Binder design against an Acinetobacter FIST domain-containing protein

Target sequence: MINPNDYNLIVCVNDQIDDSVAQKINKSVESIPEALIVRTHSNGAEASFLLLGISYCAVKICEGFLSKIGEMVAEKTLGDLMGTIKEGQKEPFIITAGGIIKGETYGFSLHHSIIFELNDGSTLKCLFKADWNMSEFNKAVIIFNKELRKYKKNDKNQISNIQETHLPYAGFQLITVDLENEILIHVKI

Starting binder sequence: MRRTVRKEVTVVYKDGGEEQRLTFEVDLPVIEEDDTEREILYILRENERRFFRSLDRALREQARRRR

In silico complex, binder last:
């Protein structure tokens, strides 16, 4: 068992994902040292909370991913992950106390999640538009990865700007990518 | 105010080519049928956050037990 502090990237994959998609996810990260792929499964009769994650694949970027992995490799890895999720996505479900309802997209994808723990203890979450095509997803990943690396280096960056001008809500800093202007923007909900 | 349920979660992963299983508990807020779209989206994000924190804790605990 590897110590959790040693992982550079953690990818949590819902157990509803086809094995062929899971294999592609494995291949997407096989060149990343200390990458952990975790498949989840609820042990109980109630699937009210892990299926409620709805995220087909949740990606947690850890500090080492930014410091030990080159920008081009990281860009390709994240792009491959997001593209694989887009190709393999299924209809989302939302599980409530009263049952299962069909998941609605609310402008943002319920299948894509990339998170990173910021230096103030809040969780940065990059949201992806549900109607983006593969090219738009890849472009968004490139922009996000570049800004996140600037943040890590303490270079001038848009994440620090958002952090300074917007308070976290419920422990989250929510952002998305403005593809037209090629910048990160804060998401108010 | 927000109701939570304690759920037992099993994760499966490979370590050194061998399949590993890890079981742990997570306290998760429950989505109610009358929750608004905004509330649902925040609960889903909070569930994910709690999952990763609990996973991290469980991985550290397992590593400690294995020397």
């Amino acid at each position: 068992m590897i110590n959790p502090n040693d992982y550079n990237l953690i990818v949590c994959v819902n157990d509803q994902i086809d094995d062929s998609v899971a294999q592609k996810i494995n291949k997407s990260v096989e060149s990343i040292p200390e990458a952990l792929i975790v498949r989840t499964h609820s042990n109980g009769a109630e699937a009210s909370f892990l299926l409620l994650g709805i995220s087909y694949c949740a990606v947690k970027i850890c500090e080492g991913f930014l410091s030990k992995i080159g920008e081009m490799v990281a860009e390709k890895t994240l792009g491959d992950l997001m593209g694989t999720i887009k190709e393999g996505q299924k209809e989302p479900f939302i599980i409530t106390a009263g049952g299962i309802i069909k998941g609605e997209t609310y402008g943002f994808s319920l299948h894509h999640s990339i998170i990173f723990e910021l230096n103030d203890g809040s969780t940065l979450k990059c949201l992806f538009k549900a109607d983006w095509n593969m090219s738009e997803f890849n472009k968004a990943v490139i922009i996000f990865n570049k800004e996140l690396r600037k943040y890590k280096k303490n270079d001038k960056n848009q994440i620090s700007n958002i952090q300074e001008t917007h308070l976290p809500y419920a422990g989250f800093q929510l952002i998305t990518v403005d593809l037209e202007n090629e910048i990160l923007i804060h998401v108010k909900i | 105010m927000r109701r939570t349920v304690r759920k037992e979660v099993t994760v499966v992963y490979k370590d050194g080519g061998e399949e590993q299983r890890l079981t742990f508990e997570v306290d998760l807020p429950v989505i109610e049928e009358d929750d608004t779209e905004r509330e649902i989206l925040y609960i889903l994000r909070e569930n994910e956050r709690r999952f990763f924190r609990s996973l991290d804790r469980a991985l550290r605990e397992q590593a400690r037990r294995r020397r």

All structures and binding outcomes here come from computation, and none from experiment.

1. Q: The starting binder is the baseline. Its loop residue V30 rests on target A97, and L41 in its helix lies against target Y106. How does the mutant V30->E + L41->I compare?

A: It is favored by the calculation and becomes the baseline. E30 has no steady contact, while I41 and nearby binder E37 pack against target T105. Branched isoleucine may fit this surface better, but either swap could be responsible.

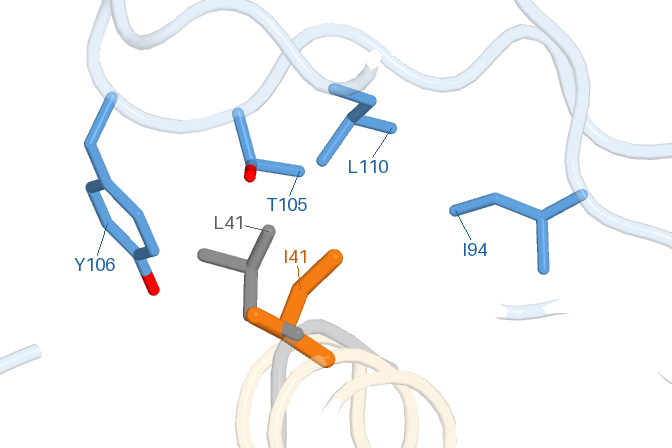
L41->I near target I94, T105, Y106 and L110, with the old side chain gray, the new one orange and target residues blue. Throughout, dashed lines are the polar contacts of just the one model drawn; the description keeps to bonds found in a majority of the models.

2. Q: Binder E30 has no steady partner, while helix residues I41 and L55 touch target T105 and V38, respectively. What does E30->L + I41->V + L55->K do?

A: It scores far below the baseline and is dropped. The model cannot place the binder with confidence, so the new contacts are unknown. A charge facing nonpolar V38 is a plausible cost, though the swaps cannot be separated.

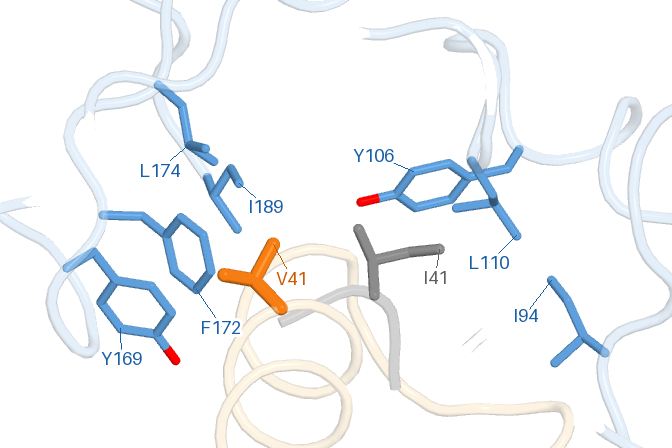
I41->V with target I94, Y106, L110 and F172.

3. Q: On the binder's strand, K7 touches target L50, and Y13 covers target L36 and V38. How does K7->L + Y13->F fare?

A: Predicted binding is weaker, so the baseline stays. L7 finds no steady partner, and F13 meets target I2 and L36. The binder shifts, and its V12 loses a backbone hydrogen bond to target R39. Poorer strand pairing may explain the result.

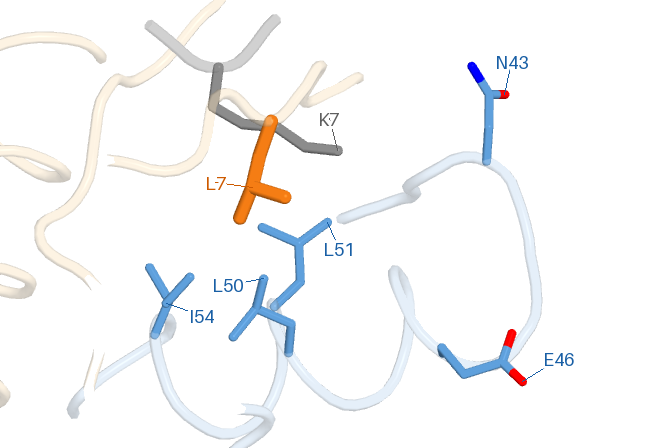
K7->L near target E46, L50, L51 and I54.

4. Q: Binder E30 makes no lasting contact, and L55 sits against target V38. What follows from E30->K + L55->F?

A: The calculation disfavors this mutant, which is set aside. No reliable binding arrangement emerges. Phenylalanine keeps position 55 nonpolar but may be too bulky, and the charge reversal at 30 could also matter.

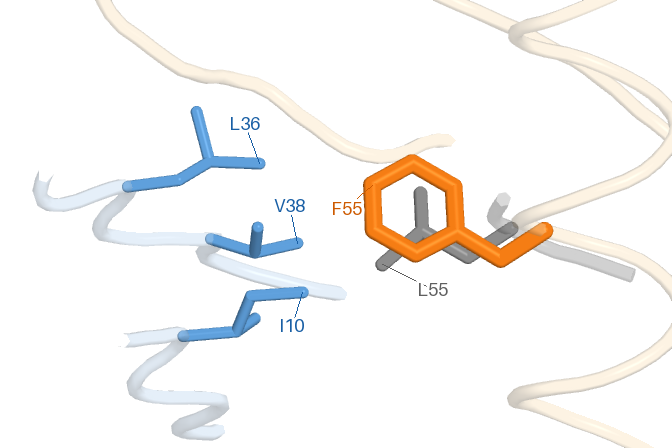
L55->F with target I10, L36 and V38.

5. Q: Binder loop residue E33 touches target G98, while helix residue R38 packs against target I189 and hydrogen-bonds to its backbone. Where does E33->D + R38->I land?

A: It scores about level with the baseline and is not kept. D33 hydrogen-bonds to target T96 and the G98 backbone. I38 gives up arginine's hydrogen bond but contacts target F108 and I189, while binder E37 and I41 leave target T105. Gains and losses may cancel.

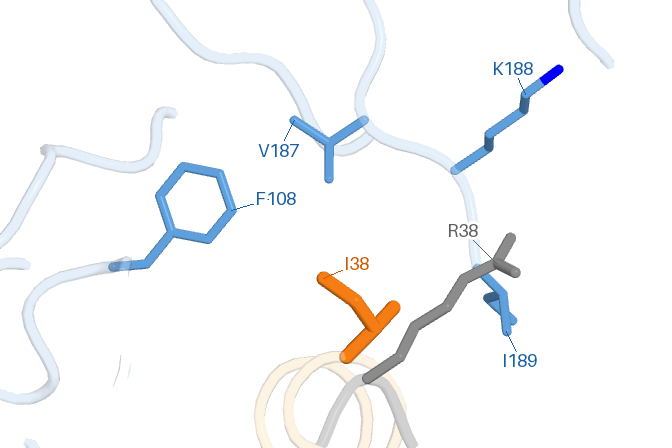
R38->I near target F108 and I189, with the old binder laid onto the new pose.

6. Q: Binder E30 lacks a steady partner. Helix residue R45 lies against target F172 and K125, close to the lysine's positive charge. What is the effect of E30->H + R45->F?

A: Predicted binding is much stronger, and this mutant becomes the baseline. H30 also lacks a steady partner, whereas F45 packs among target L110, K125, Y169, F172, L174 and I189. The ring probably fills a largely nonpolar patch while removing charge repulsion, although a contribution from H30 cannot be excluded.

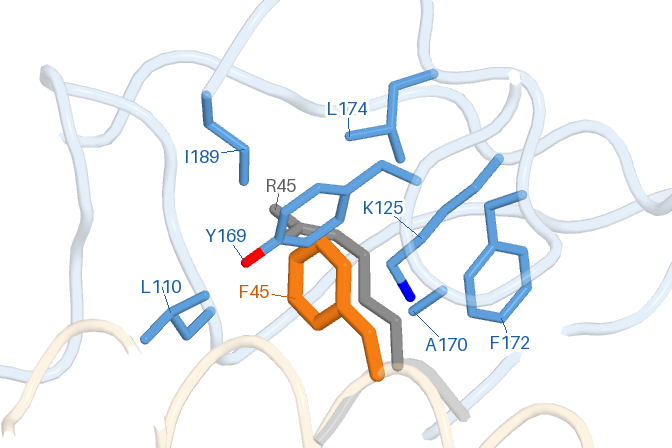
R45->F among target L110, K125, Y169, F172, L174 and I189.

7. Q: In the binder's helix, Y42 touches target Y169 and A170, with a backbone hydrogen bond to Y169. E48 touches target F172 and forms a salt bridge with K125. How does Y42->I + E48->S perform?

A: It is strongly disfavored by the calculation and discarded. I42 contacts target Y169 and I189. S48 hydrogen-bonds to target K125 and the L52 backbone, but carries no charge. Losing the salt bridge, the tyrosine ring or both probably accounts for the drop.

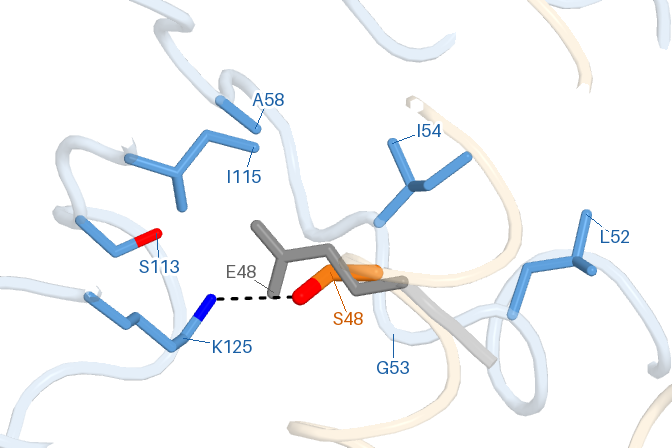
E48->S near target L52, S113, I115 and K125.

8. Q: Binder loop residue E32 grazes target G98, and F45 occupies the patch around target F172. What happens with E32->S + F45->I?

A: The mutant scores below the baseline, which stands. S32 has no stable contact, and the binder shifts. I45 keeps target K125, F172 and L174 but loses L110, Y169 and I189, suggesting that isoleucine covers too little of the patch.

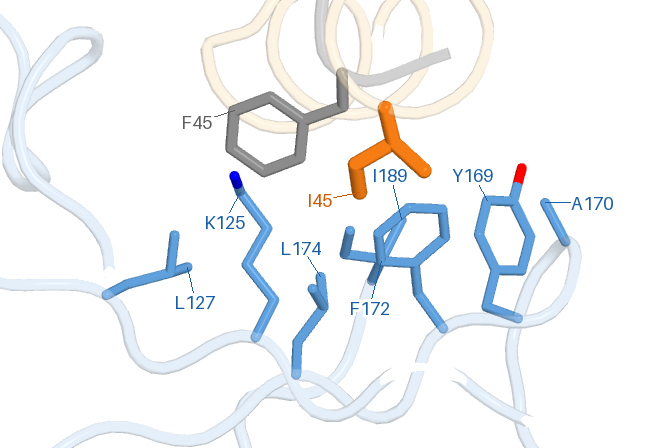
F45->I with target K125, Y169, F172, L174 and I189.

9. Q: Binder strand residue V11 rests on target V38 and T40, and helix residue I40 on target T96, G98 and I101. How does V11->L + I40->H compare?

A: Predicted binding is far weaker, and neither swap is kept. L11 retains valine's partners, but H40 touches only I101, and binder T10 stops packing against target H41. Polar histidine may fit poorly, or leucine may suit the strand less well than valine.

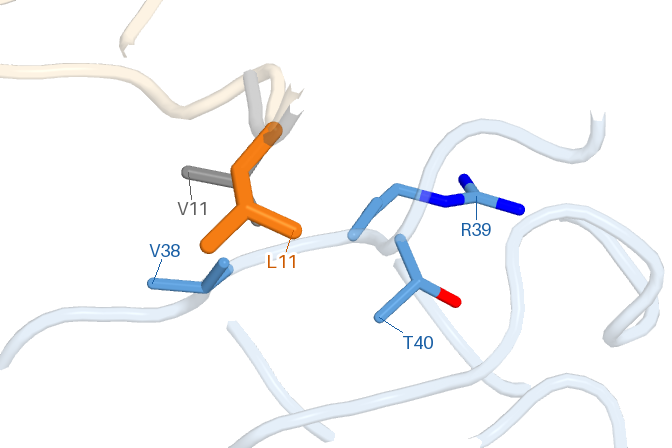
V11->L opposite target V38, R39 and T40.

10. Q: Binder E32 brushes target G98, I40 meets target T96, G98 and I101, and helix residue N47 hydrogen-bonds to the backbone of target L51. What comes of E32->H + I40->V + N47->D?

A: The calculation sees little difference, so the baseline remains. H32 has no steady partner, V40 keeps only T96, and D47 lies against target L50. The lost contacts appear dispensable, or are offset by new ones.

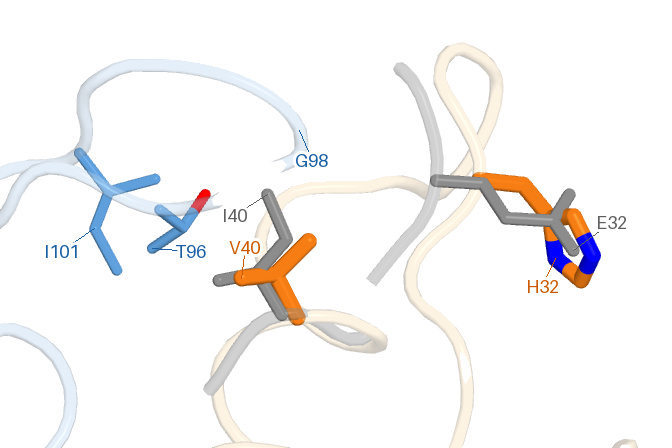
I40->V and E32->H near target T96, G98 and I101.

11. Q: Binder loop residue I31 packs against target A97, while E48 touches target F172 and pairs with K125. What does I31->T + E48->K bring?

A: It scores well below the baseline and is dropped, with no dependable placement of the binder. K48 would face another lysine, likely turning attraction into repulsion. The more polar T31 may add to the cost.

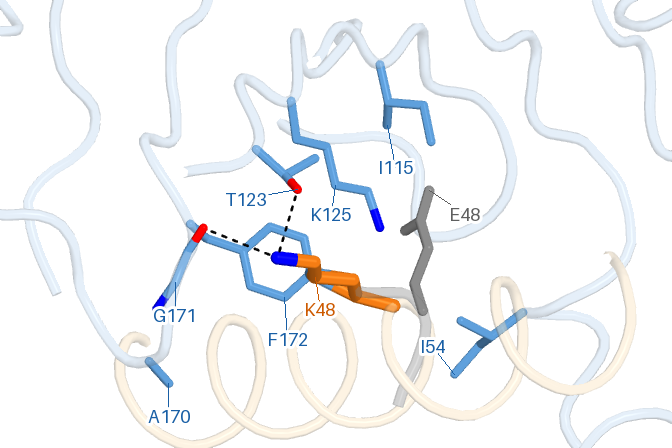
E48->K with target I115, T123, K125 and F172.

12. Q: Binder strand residue V12 shares a backbone hydrogen bond with target R39. In the loops, G16 has no steady partner and E33 skims target A97 and G98. How does V12->T + G16->D + E33->P fare?

A: The calculation favors it, and all three swaps enter the baseline. T12 keeps the backbone bond, while D16 and P33 make no lasting contact. Elsewhere, binder R38 gains target I189, and Y42 gains target L174 and I189. Proline might steady the loop, but the swapped residues' contacts do not explain the improvement.

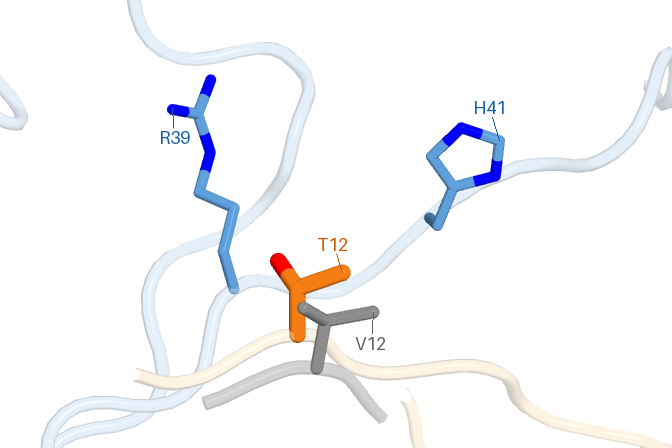
V12->T beside target R39 and H41.

13. Q: Binder F45 now contacts target K125, F172, L174 and I189, while E48 touches target A58 and forms the K125 salt bridge. What is the result of F45->L + E48->S?

A: Predicted binding is much weaker, leaving the baseline in place. L45 no longer reaches I189, and S48 offers K125 only a neutral hydrogen bond. Both changes echo earlier losses and probably contribute.

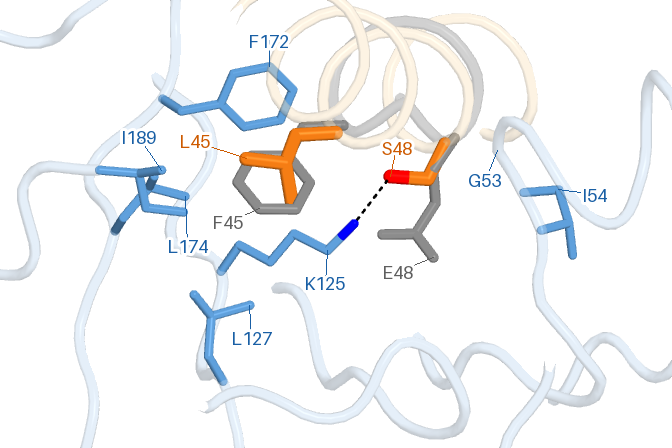
F45->L and E48->S near target K125, F172, L174 and I189.

14. Q: Binder strand residue K7 and loop residue D34 have no steady partners, and strand residue D15 grazes target M1. How does K7->E + D15->A + D34->G compare?

A: It scores about the same and is not carried forward. None of the new residues holds a contact, which suggests these positions contribute little directly.

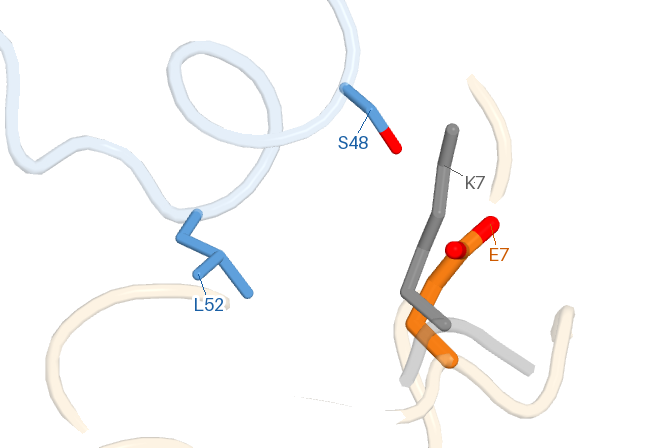
K7->E near target S48 and L52.

15. Q: Binder K7 makes no stable contact, and L55 packs against target V38. What does K7->N + L55->E do?

A: This mutant is disfavored by the calculation and left behind. N7 only grazes target G44, and E55 hardly reaches V38. Since position 7 tolerated glutamate, replacing leucine's nonpolar packing with a charge is the likelier cause.

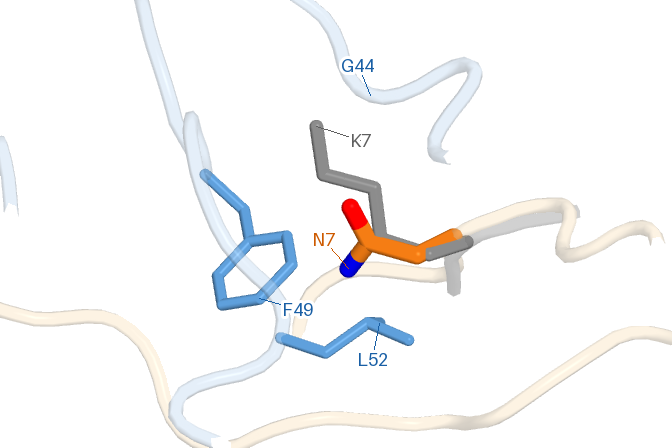
K7->N near target G44, F49 and L52.

16. Q: Along the binder's strand, V9 has no steady partner, V11 rests on target V38 and T40, and D15 brushes target M1. What follows from V9->A + V11->Y + D15->P?

A: Predicted binding is weaker, so the baseline holds. A9 meets target T40, Y11 meets target I2, L36 and V38, and P15 meets target P33 and E34. The strand slides by two residues: binder T10 pairs with target R39 instead of H41, and T12 with target I37 instead of R39. Tyrosine's bulk or proline's constrained backbone may force this less favorable alignment.

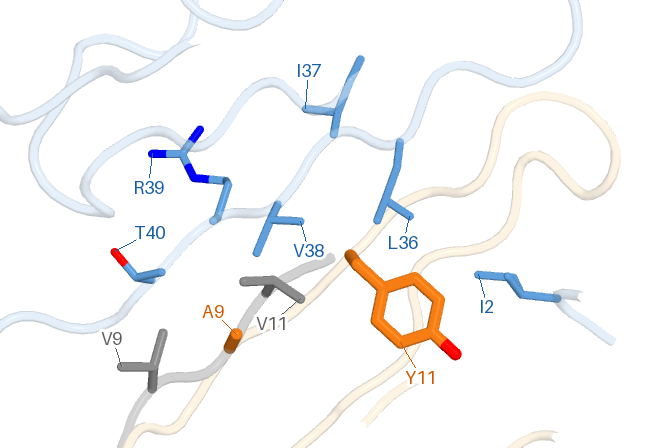
V11->Y and V9->A along target L36 to T40, with the old binder laid onto the new pose.

17. Q: Binder D15 lightly touches target M1, F45 covers the patch around target F172, and E48 pairs with target K125. How does D15->W + F45->V + E48->A perform?

A: It scores far below the baseline and is dropped. W15 packs against target M1 and I2, but V45 loses I189 and A48 has no steady partner. The new packing apparently cannot offset losing both the ring and the salt bridge.

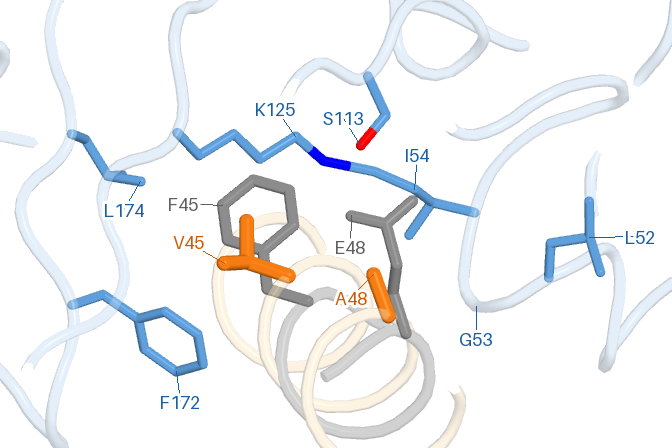
F45->V and E48->A near target S113, K125, F172 and L174.

The best design is mutant 12, which carries V12->T + G16->D + V30->H + E33->P + L41->I + R45->F relative to the start. Its predicted binding is much stronger than the starting binder's, and its interface is modelled with confidence.

Final binder sequence: MRRTVRKEVTVTYKDDGEEQRLTFEVDLPHIEPDDTEREIIYILFENERRFFRSLDRALREQARRRR

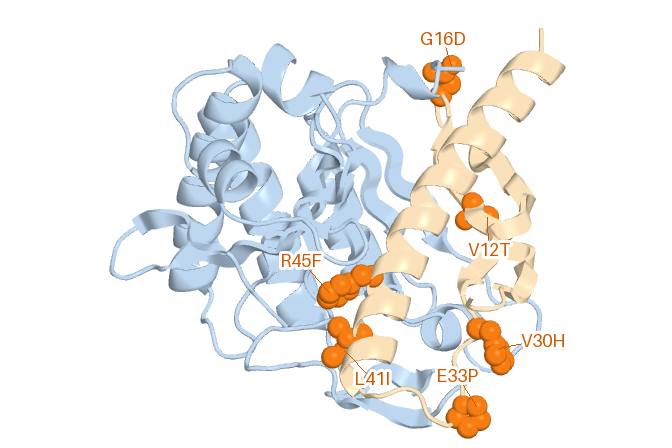
The final complex, with the target pale blue, the binder pale orange and side chains that differ from the start as orange spheres.

The predictions favor a binder that pairs a strand with the target's strand and lays a helix across neighboring nonpolar patches. The backbones of binder T10 and T12 bond to target H41 and R39, while V11 and Y13 cover target L36, V38 and T40. Mutants with larger residues at 11 score lower, though other swaps accompany them.

On the helix, the calculation favors an aromatic ring at 45 against target F172, L174 and I189, an acid at 48 for target K125, and leucine at 55 against target V38. Each of these preferences is inferred from combined swaps. Binder Y42 adds packing around target Y169, and I41 meets target T105. Binder F51 and F52 cover the area around target C12, R49 hydrogen-bonds to target T123, and R53 pairs with target E117, but these positions are never varied. Binder positions 7, 15 and 32 to 34 appear more tolerant.

The predictions argue against positive charge beside target K125, smaller aliphatic residues at 45, loss of the acid at 48, charge or extra bulk at 55, and swaps that disturb the strand pairing.